# Redesigning a nanobody against DinB

The target is the damage-inducible protein DinB from Thalassospira, possibly just one domain of it.

Target sequence: MNAAYFQMLARYNQWANNHVLAACQTLEQVDLDAPREAFFPSITKTLNHLLVADTLWVARLRGEVLNRALDDVPWPLFEDYKAARLACDQDLIALVDGLSDADLSKTIAYKTVAGTPYETSCHIILGHVFNHQTHHRGQVHSQLMSAGCPSLEIDLIYYALAQGYLK

Starting nanobody, numbered sequentially along the chain: EVQLVESGGGLVQAGGSLRLSCVASGILSNRIIMAWYRQPPGNERDWVATILDDKTRYADSVKGRFTVSRDNAKNTLYLQMNSLEPEDTATYYCWDTWSDIWGQGTLVTVSS

Folding the sequences together gives this model.
Amino acid sequence: MNAAYFQMLARYNQWANNHVLAACQTLEQVDLDAPREAFFPSITKTLNHLLVADTLWVARLRGEVLNRALDDVPWPLFEDYKAARLACDQDLIALVDGLSDADLSKTIAYKTVAGTPYETSCHIILGHVFNHQTHHRGQVHSQLMSAGCPSLEIDLIYYALAQGYLK
Amino acid sequence: EVQLVESGGGLVQAGGSLRLSCVASGILSNRIIMAWYRQPPGNERDWVATILDDKTRYADSVKGRFTVSRDNAKNTLYLQMNSLEPEDTATYYCWDTWSDIWGQGTLVTVSS
Repeated sequence: MNAAYFQMLARYNQWANNHVLAACQTLEQVDLDAPREAFFPSITKTLNHLLVADTLWVARLRGEVLNRALDDVPWPLFEDYKAARLACDQDLIALVDGLSDADLSKTIAYKTVAGTPYETSCHIILGHVFNHQTHHRGQVHSQLMSAGCPSLEIDLIYYALAQGYLK
Repeated sequence: EVQLVESGGGLVQAGGSLRLSCVASGILSNRIIMAWYRQPPGNERDWVATILDDKTRYADSVKGRFTVSRDNAKNTLYLQMNSLEPEDTATYYCWDTWSDIWGQGTLVTVSS
């Protein structure tokens, strides 16, 4: 995988998150917080997990330390979450756009919240970030449907169509 | 390519009404979410209303006065603005999830 591929994935991630945020905008806070049978027990908690995880990985890619539990809910109100999600997606795009193909093979040293050291290649970290986003975004999509939202067309292929990658 | 064109803005007296339109072209999905935002002079862009199929939601400041609707046959989004107040003065923008672009905006001025 090269830098151009990850640049597309970063932009797809923003596009897909914008769909999810817009759908969430049609719900009241009580519906976003409502308990649901899912891996994380509400839309709010699933969304917060995604963003917490992304902020941790962005910090690691920059050689920074950020201490935050993966199940923390730093943005319990939707408008605060929306602002933070939008800022993080722009930050991910900027970070990826600054990488060359050579940078993707470099290892990043970091510690988990528990203090366990790891060294992981940049392209594995980026692959994980976007894969993890897609995994939990699918869970949010299901929770949105349980809340009465219609299904969303957020597959990567729809993004490719929207952007003119398909002929 | 996708294009969004807002229209219907203008000068109106307080208590009056306006209907804004946003014509969308080049959208290939029938599962889009559309929204209205506004930017008051010297301020940041604020969310006004969102529509997803029949599901609508409004900012507290406009509830009961504004109605968002969509004509899928014409690919047109509407914002009916009633009981306008001077605080509603802003440039109004259309947005959609398919393109993730902004239109040029249409200015609404509400005089007292």

All structures and binding outcomes here are computed, and none comes from an assay.

## CDR1, CDR3 and the target's helices

The binder's Ser29 hydrogen-bonds to target Glu153, while its Thr97 rests on target His19 and makes a backbone hydrogen bond to Trp15. Do p.Ser29Tyr and p.Thr97Val together hurt or help?

They help predicted binding greatly, and this design becomes the current lead. Tyr29 lies against target Leu161, and Val97 against target Asn18, His19 and Ala22. Added nonpolar contact probably outweighs the lost hydrogen bonds, though neither replacement can take sole credit.

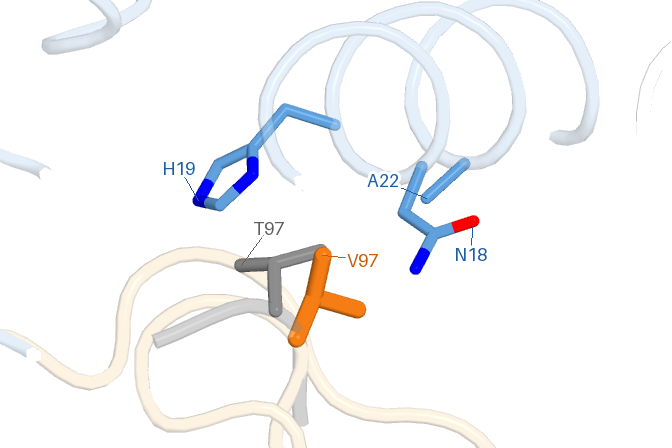
Binder p.Thr97Val beside target Asn18, His19 and Ala22, with the old side chain gray, the new one orange and target residues blue. Dashes in these pictures mark polar contacts in a single prediction; only those that persist from model to model count as bonds in the text.

In the binder, Tyr29 touches target Leu161 and Ile33 touches His19 and Ala22. Arg57 hydrogen-bonds to the target's Gln25 backbone and forms a salt bridge with Glu28. Does a design with p.Tyr29Lys, p.Ile33Asp and p.Arg57Ala outperform the current lead?

No, it is predicted to do far worse, with no reliable docking position. Putting charges at two nonpolar contacts is a plausible cause, but the three effects cannot be separated.

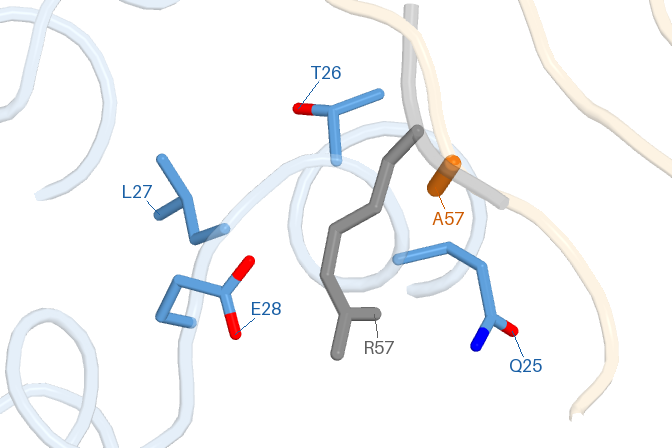
Binder p.Arg57Ala with target Gln25, Thr26, Leu27 and Glu28.

Next to Ile33 and its contacts with target His19 and Ala22, the binder's Trp95 leans on target Asn18. What should we expect from p.Ile33Leu with p.Trp95His?

Much weaker predicted binding, and again the placement is uncertain. Leucine branches differently from isoleucine, and histidine is smaller and more polar than tryptophan, so either might spoil the fit against this helix.

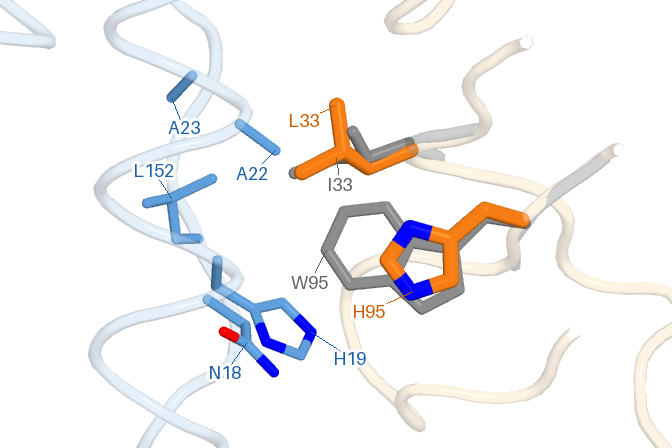
Binder p.Ile33Leu and p.Trp95His, laid onto the earlier pose, near target Asn18, His19 and Ala22.

The binder's Trp98 contacts target Trp15, Leu161 and Ala162, with a backbone hydrogen bond to Trp15. Would p.Trp98Met, paired with p.Arg57Gln at the salt bridge to target Glu28, raise or lower binding?

Lower it sharply, the prediction says, and no convincing complex emerges. Flexible methionine may be a poor substitute for a flat ring, although the other replacement could contribute.

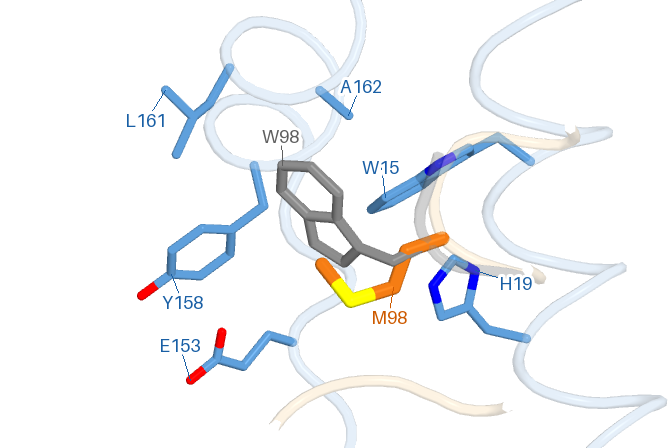
Binder p.Trp98Met, laid onto the earlier pose, near target Trp15, Leu161 and Ala162.

Beside Trp98, which sits against target Trp15, the binder's Ser99 only grazes target Gln163. Would p.Trp98Leu with p.Ser99Thr loosen the binder's grip?

Yes, the predicted grip is far looser, with no dependable pose. Both designs that remove the ring at 98 fare badly, suggesting that hydrophobicity alone is not enough, though each carries a second replacement.

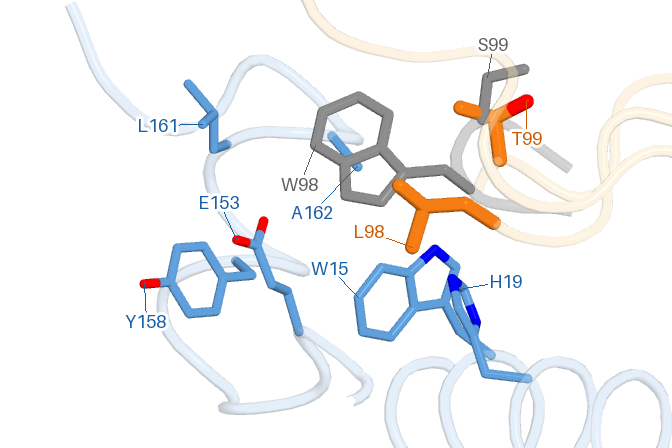
Binder p.Trp98Leu and p.Ser99Thr, laid onto the earlier pose, near target Trp15, Leu161 and Ala162.

## Across the three binding loops

The binder's Tyr29 covers target Leu161, and its Arg57 spans target Gln25 to Glu28. Would p.Tyr29Leu with p.Arg57Ser be a step backward?

Yes, predicted binding worsens. Leu29 still reaches target Leu161, and Ser57 keeps the Gln25 backbone bond and the Thr26 contact. The salt bridge goes, as does binder Val97's contact with target Ala22, but the cost could equally come from losing the tyrosine.

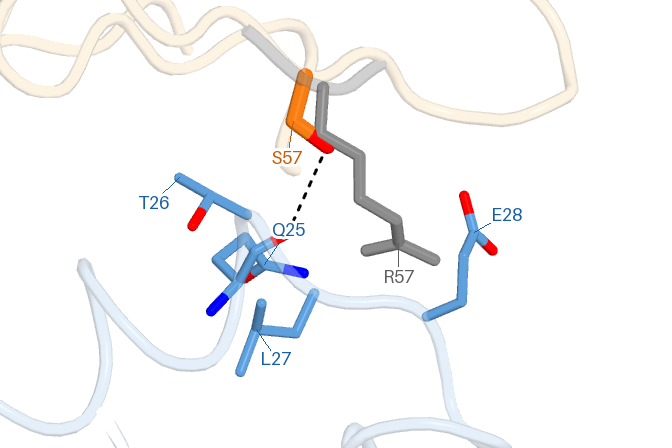
Binder p.Arg57Ser with target Gln25, Thr26, Leu27 and Glu28.

In the binder, Asp53 brushes target Pro150, Lys55 rests on Thr26, and Trp98 meets Trp15, Leu161 and Ala162. Do p.Asp53Gly, p.Lys55Arg and p.Trp98Phe hurt or help?

They help predicted binding, and all three carry forward into the current lead. Gly53 makes no lasting contact. Arg55 hydrogen-bonds to target Thr26 through both that residue's backbone and side chain, and touches Cys149. Phe98 keeps the backbone bond and fits against target Trp15, Tyr158 and Ala162. Arginine's extra hydrogen-bond donors and the compact ring may both contribute.

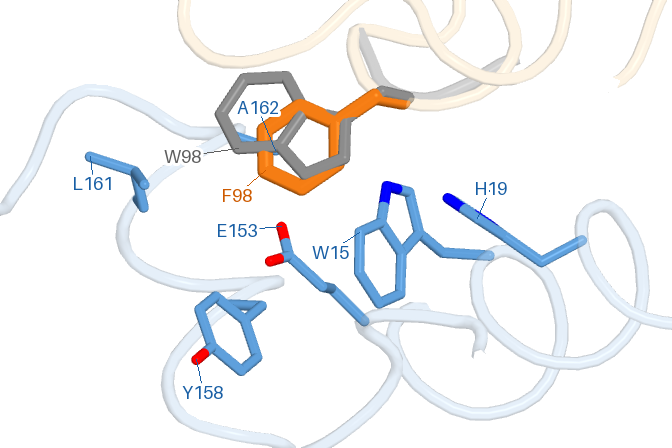
Binder p.Trp98Phe among target Trp15, Tyr158, Leu161 and Ala162.

The binder's Tyr29 now touches target Glu153, Tyr158 and Leu161, while Phe98 meets Trp15, Tyr158 and Ala162. Does moving a hydroxyl between them, through p.Tyr29Phe and p.Phe98Tyr, beat the current lead?

No, it falls far behind in the prediction. Phe29 has no consistent contact, and Tyr98 loses target Tyr158. A hydroxyl may help anchor the ring at 29 near target Glu153 while fitting poorly at 98.

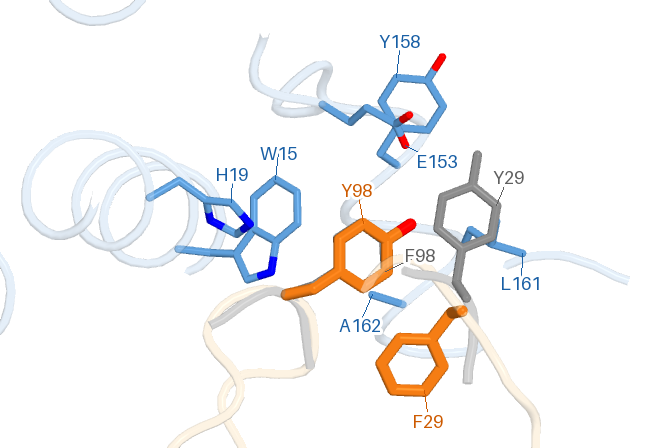
Binder p.Tyr29Phe and p.Phe98Tyr near target Trp15, Glu153, Tyr158 and Leu161.

The binder's Asn30 just reaches target Glu153, and Trp95 lies on target Asn18. What is the expected effect of p.Asn30Arg with p.Trp95Tyr?

It is expected to diminish binding. Arg30 gains a salt bridge to target Glu153, but Tyr95 hardly reaches Asn18. Binder Tyr29 also loses target Glu153, and binder Ile32 loses Pro150. The new charge pair apparently cannot repay the lost packing.

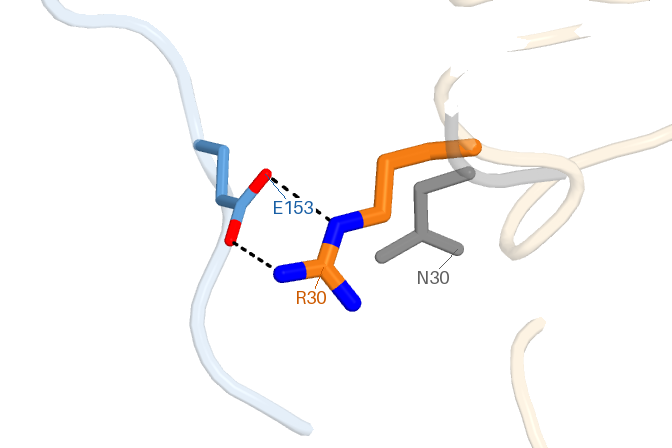
Binder p.Asn30Arg beside target Glu153.

## Around target Thr26 and Pro150

The binder's Arg55 hydrogen-bonds to target Thr26 and touches Cys149. Would p.Arg55Leu alone raise or lower binding?

Lower it, by a large predicted margin. Leu55 keeps the contact with target Cys149 but has no side-chain donors for Thr26, which points to those hydrogen bonds as important.

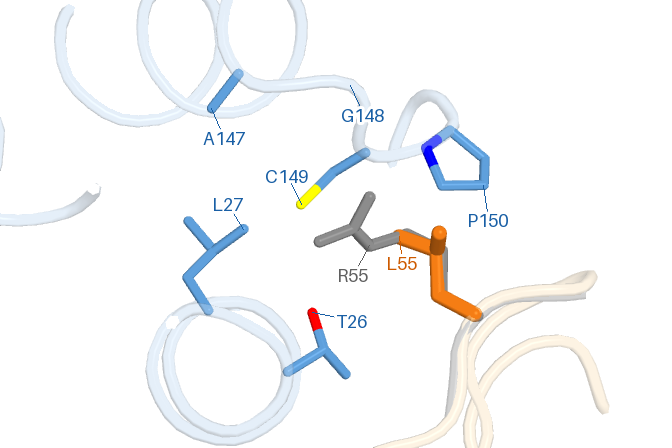
Binder p.Arg55Leu near target Thr26 and Cys149.

In the binder, Tyr29 contacts target Glu153, Tyr158 and Leu161, Asp54 has no regular partner, and Arg57 bonds to the target's Gln25 backbone and Glu28. Would p.Tyr29Ile, p.Asp54Ser and p.Arg57Lys loosen the grip?

Yes, the modelled grip loosens greatly. Ser54 stays out of contact, and Lys57 preserves the salt bridge while shifting its backbone bond to target Leu27. Ile29 keeps only target Leu161, making it a likely, though unproven, source of the drop.

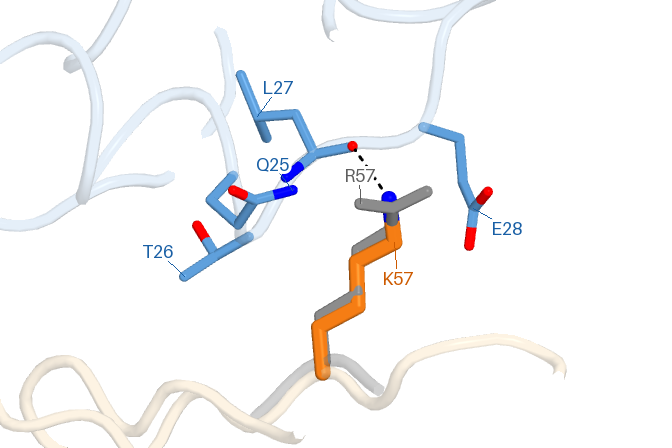
Binder p.Arg57Lys with target Gln25, Thr26, Leu27 and Glu28.

The binder's Ile32 sits against target Pro150. Would p.Ile32Arg be a step backward?

Yes, predicted binding declines. Arg32 finds no stable partner, and although binder Arg31 gains a hydrogen bond to target Ser151, binder Tyr29 loses Tyr158 and Leu161. A long, charged side chain seems to suit the proline poorly and unsettle CDR1.

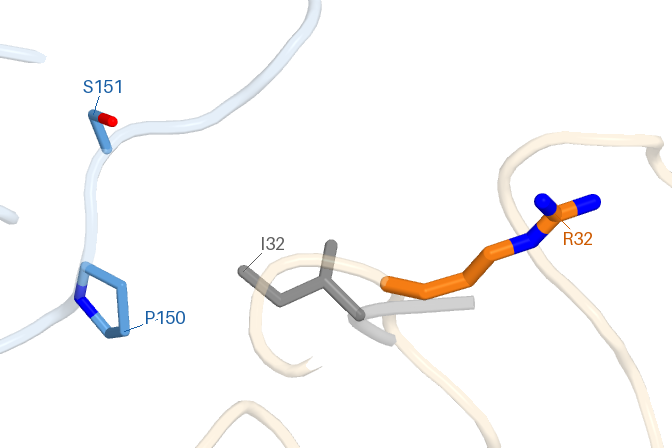
Binder p.Ile32Arg near target Pro150 and Ser151.

Back at the binder's Arg55, with its bonds to target Thr26 and contact with Cys149, does p.Arg55Tyr hurt or help?

It hurts predicted binding badly, leaving no trustworthy placement. Tyrosine can donate a hydrogen bond, but its rigid ring probably cannot reproduce arginine's reach and multiple donors.

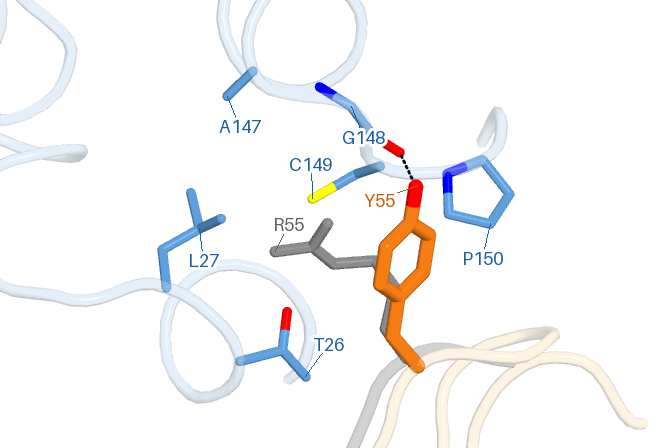
Binder p.Arg55Tyr, laid out near target Thr26 and Cys149.

The binder's Thr50 touches target Thr26, while Leu52 nestles among Ala23, Thr26, Cys149 and Pro150. Does p.Thr50Ser with p.Leu52Ala outperform the current lead?

No, it is predicted to be much weaker. Ser50 only skims target Gln25 and Thr26, and Ala52 retains just Pro150. Shrinking both side chains probably leaves this largely nonpolar hollow underfilled.

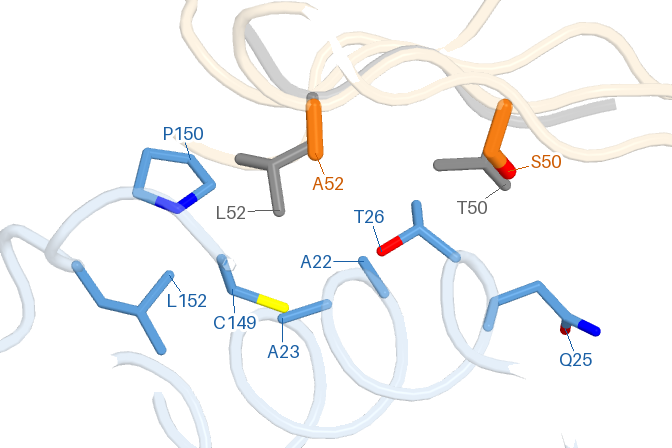
Binder p.Thr50Ser and p.Leu52Ala near target Ala23, Thr26, Cys149 and Pro150.

The binder's Ile32 meets target Pro150, and Phe98 meets Trp15, Tyr158 and Ala162. What should we expect from p.Ile32Tyr with p.Phe98Tyr?

A large drop in predicted binding. Tyr32 holds no steady contact, Tyr98 keeps only target Trp15, and binder Tyr29 loses Tyr158. Both designs with Tyr98 lose that residue's contact with target Tyr158, hinting that the hydroxyl is unwelcome, though neither isolates it.

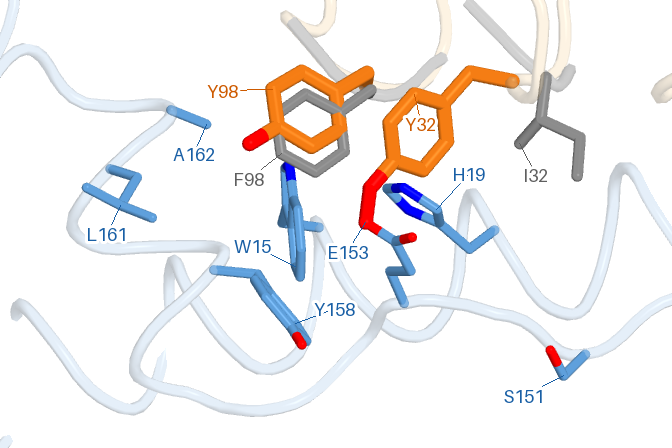
Binder p.Ile32Tyr and p.Phe98Tyr near target Trp15, Ser151 and Tyr158.

Would p.Arg55Ile, at the binder position that bonds to target Thr26 and touches Cys149, raise or lower binding?

The prediction lowers it steeply. Ile55 touches target Thr26 but loses the hydrogen bonds and the Cys149 contact. As with leucine, nonpolar contact seems unable to replace arginine's polar interactions.

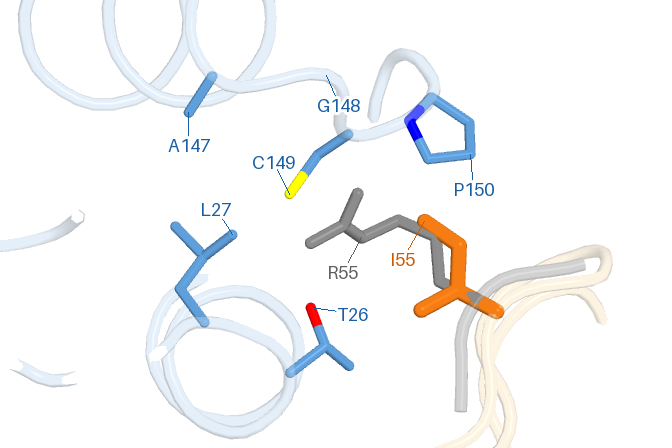
Binder p.Arg55Ile near target Thr26 and Cys149.

The binder's Leu52 is surrounded by target Ala23, Thr26, Cys149 and Pro150. Would p.Leu52Glu loosen the grip?

Yes, predicted binding falls drastically, and the binder has no clear docking position. Burying a negative charge here, without a positive partner among those residues, is probably costly.

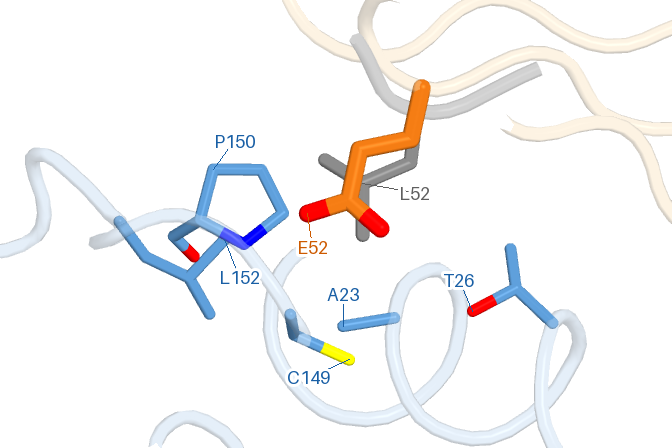
Binder p.Leu52Glu, laid onto the earlier pose, among target Ala23, Thr26, Cys149 and Pro150.

The binder's Arg57 bonds to the target's Gln25 backbone, touches Thr26 and Leu27, and pairs with Glu28. Would p.Arg57Gly be a step backward?

No, it is a predicted step forward and becomes the current lead. Gly57 only brushes target Gln25 and Thr26. Binder Thr50 gains contact with target Ala22 and binder Arg55 packs against Thr26, while binder Leu52 loses Thr26. The contacts do not fully explain the gain, though glycine may let CDR2 settle differently. Arginine is evidently dispensable here, so the earlier drops involving position 57 may stem from the accompanying replacements.

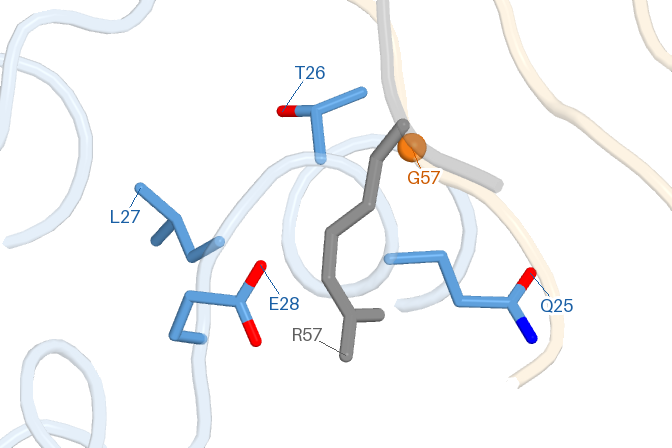
Binder p.Arg57Gly with target Gln25, Thr26, Leu27 and Glu28.

## What DinB wants from a binder

The best design overall carries p.Ser29Tyr, p.Asp53Gly, p.Lys55Arg, p.Arg57Gly, p.Thr97Val and p.Trp98Phe. It is predicted to bind far better than the starting nanobody, with a confidently modelled interface.

Final sequence: EVQLVESGGGLVQAGGSLRLSCVASGILYNRIIMAWYRQPPGNERDWVATILGDRTGYADSVKGRFTVSRDNAKNTLYLQMNSLEPEDTATYYCWDVFSDIWGQGTLVTVSS

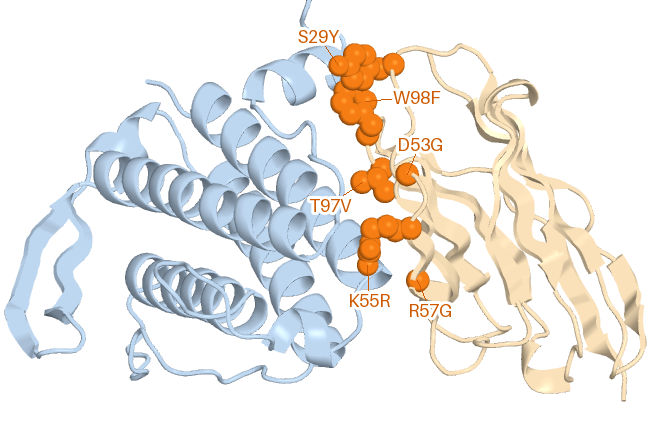
The final complex, with the target pale blue, the binder pale orange and side chains that differ from the start as orange spheres.

Single replacements give the firmest lessons. The predictions favor arginine at binder position 55, hydrogen-bonding to target Thr26, over leucine, isoleucine or tyrosine. They favor nonpolar side chains facing target Pro150, namely binder Leu52 and Ile32, and penalize glutamate at 52 or arginine at 32. At 57 they prefer glycine to arginine, and in the final model target Glu28 pairs with the binder's framework Lys63 instead.

The combined replacements offer more tentative guidance. The predictions favor binder Tyr29, whose hydroxyl can bond to target Glu153 while its ring covers Tyr158 and Leu161. At 98 they favor phenylalanine against target Trp15, Tyr158 and Ala162, with tryptophan workable. Binder Ile33, Trp95 and Val97 supply nonpolar surface along target Asn18, His19 and Ala22, and Thr50 touches target Ala22 and Thr26. From the binder's framework, Tyr37 hydrogen-bonds to target Lys82 and Trp47 rests on Gln25.

The predictions argue against charging or shrinking the nonpolar contacts around target Pro150, placing a non-aromatic residue or tyrosine at binder position 98, and giving up close packing for the sake of a salt bridge.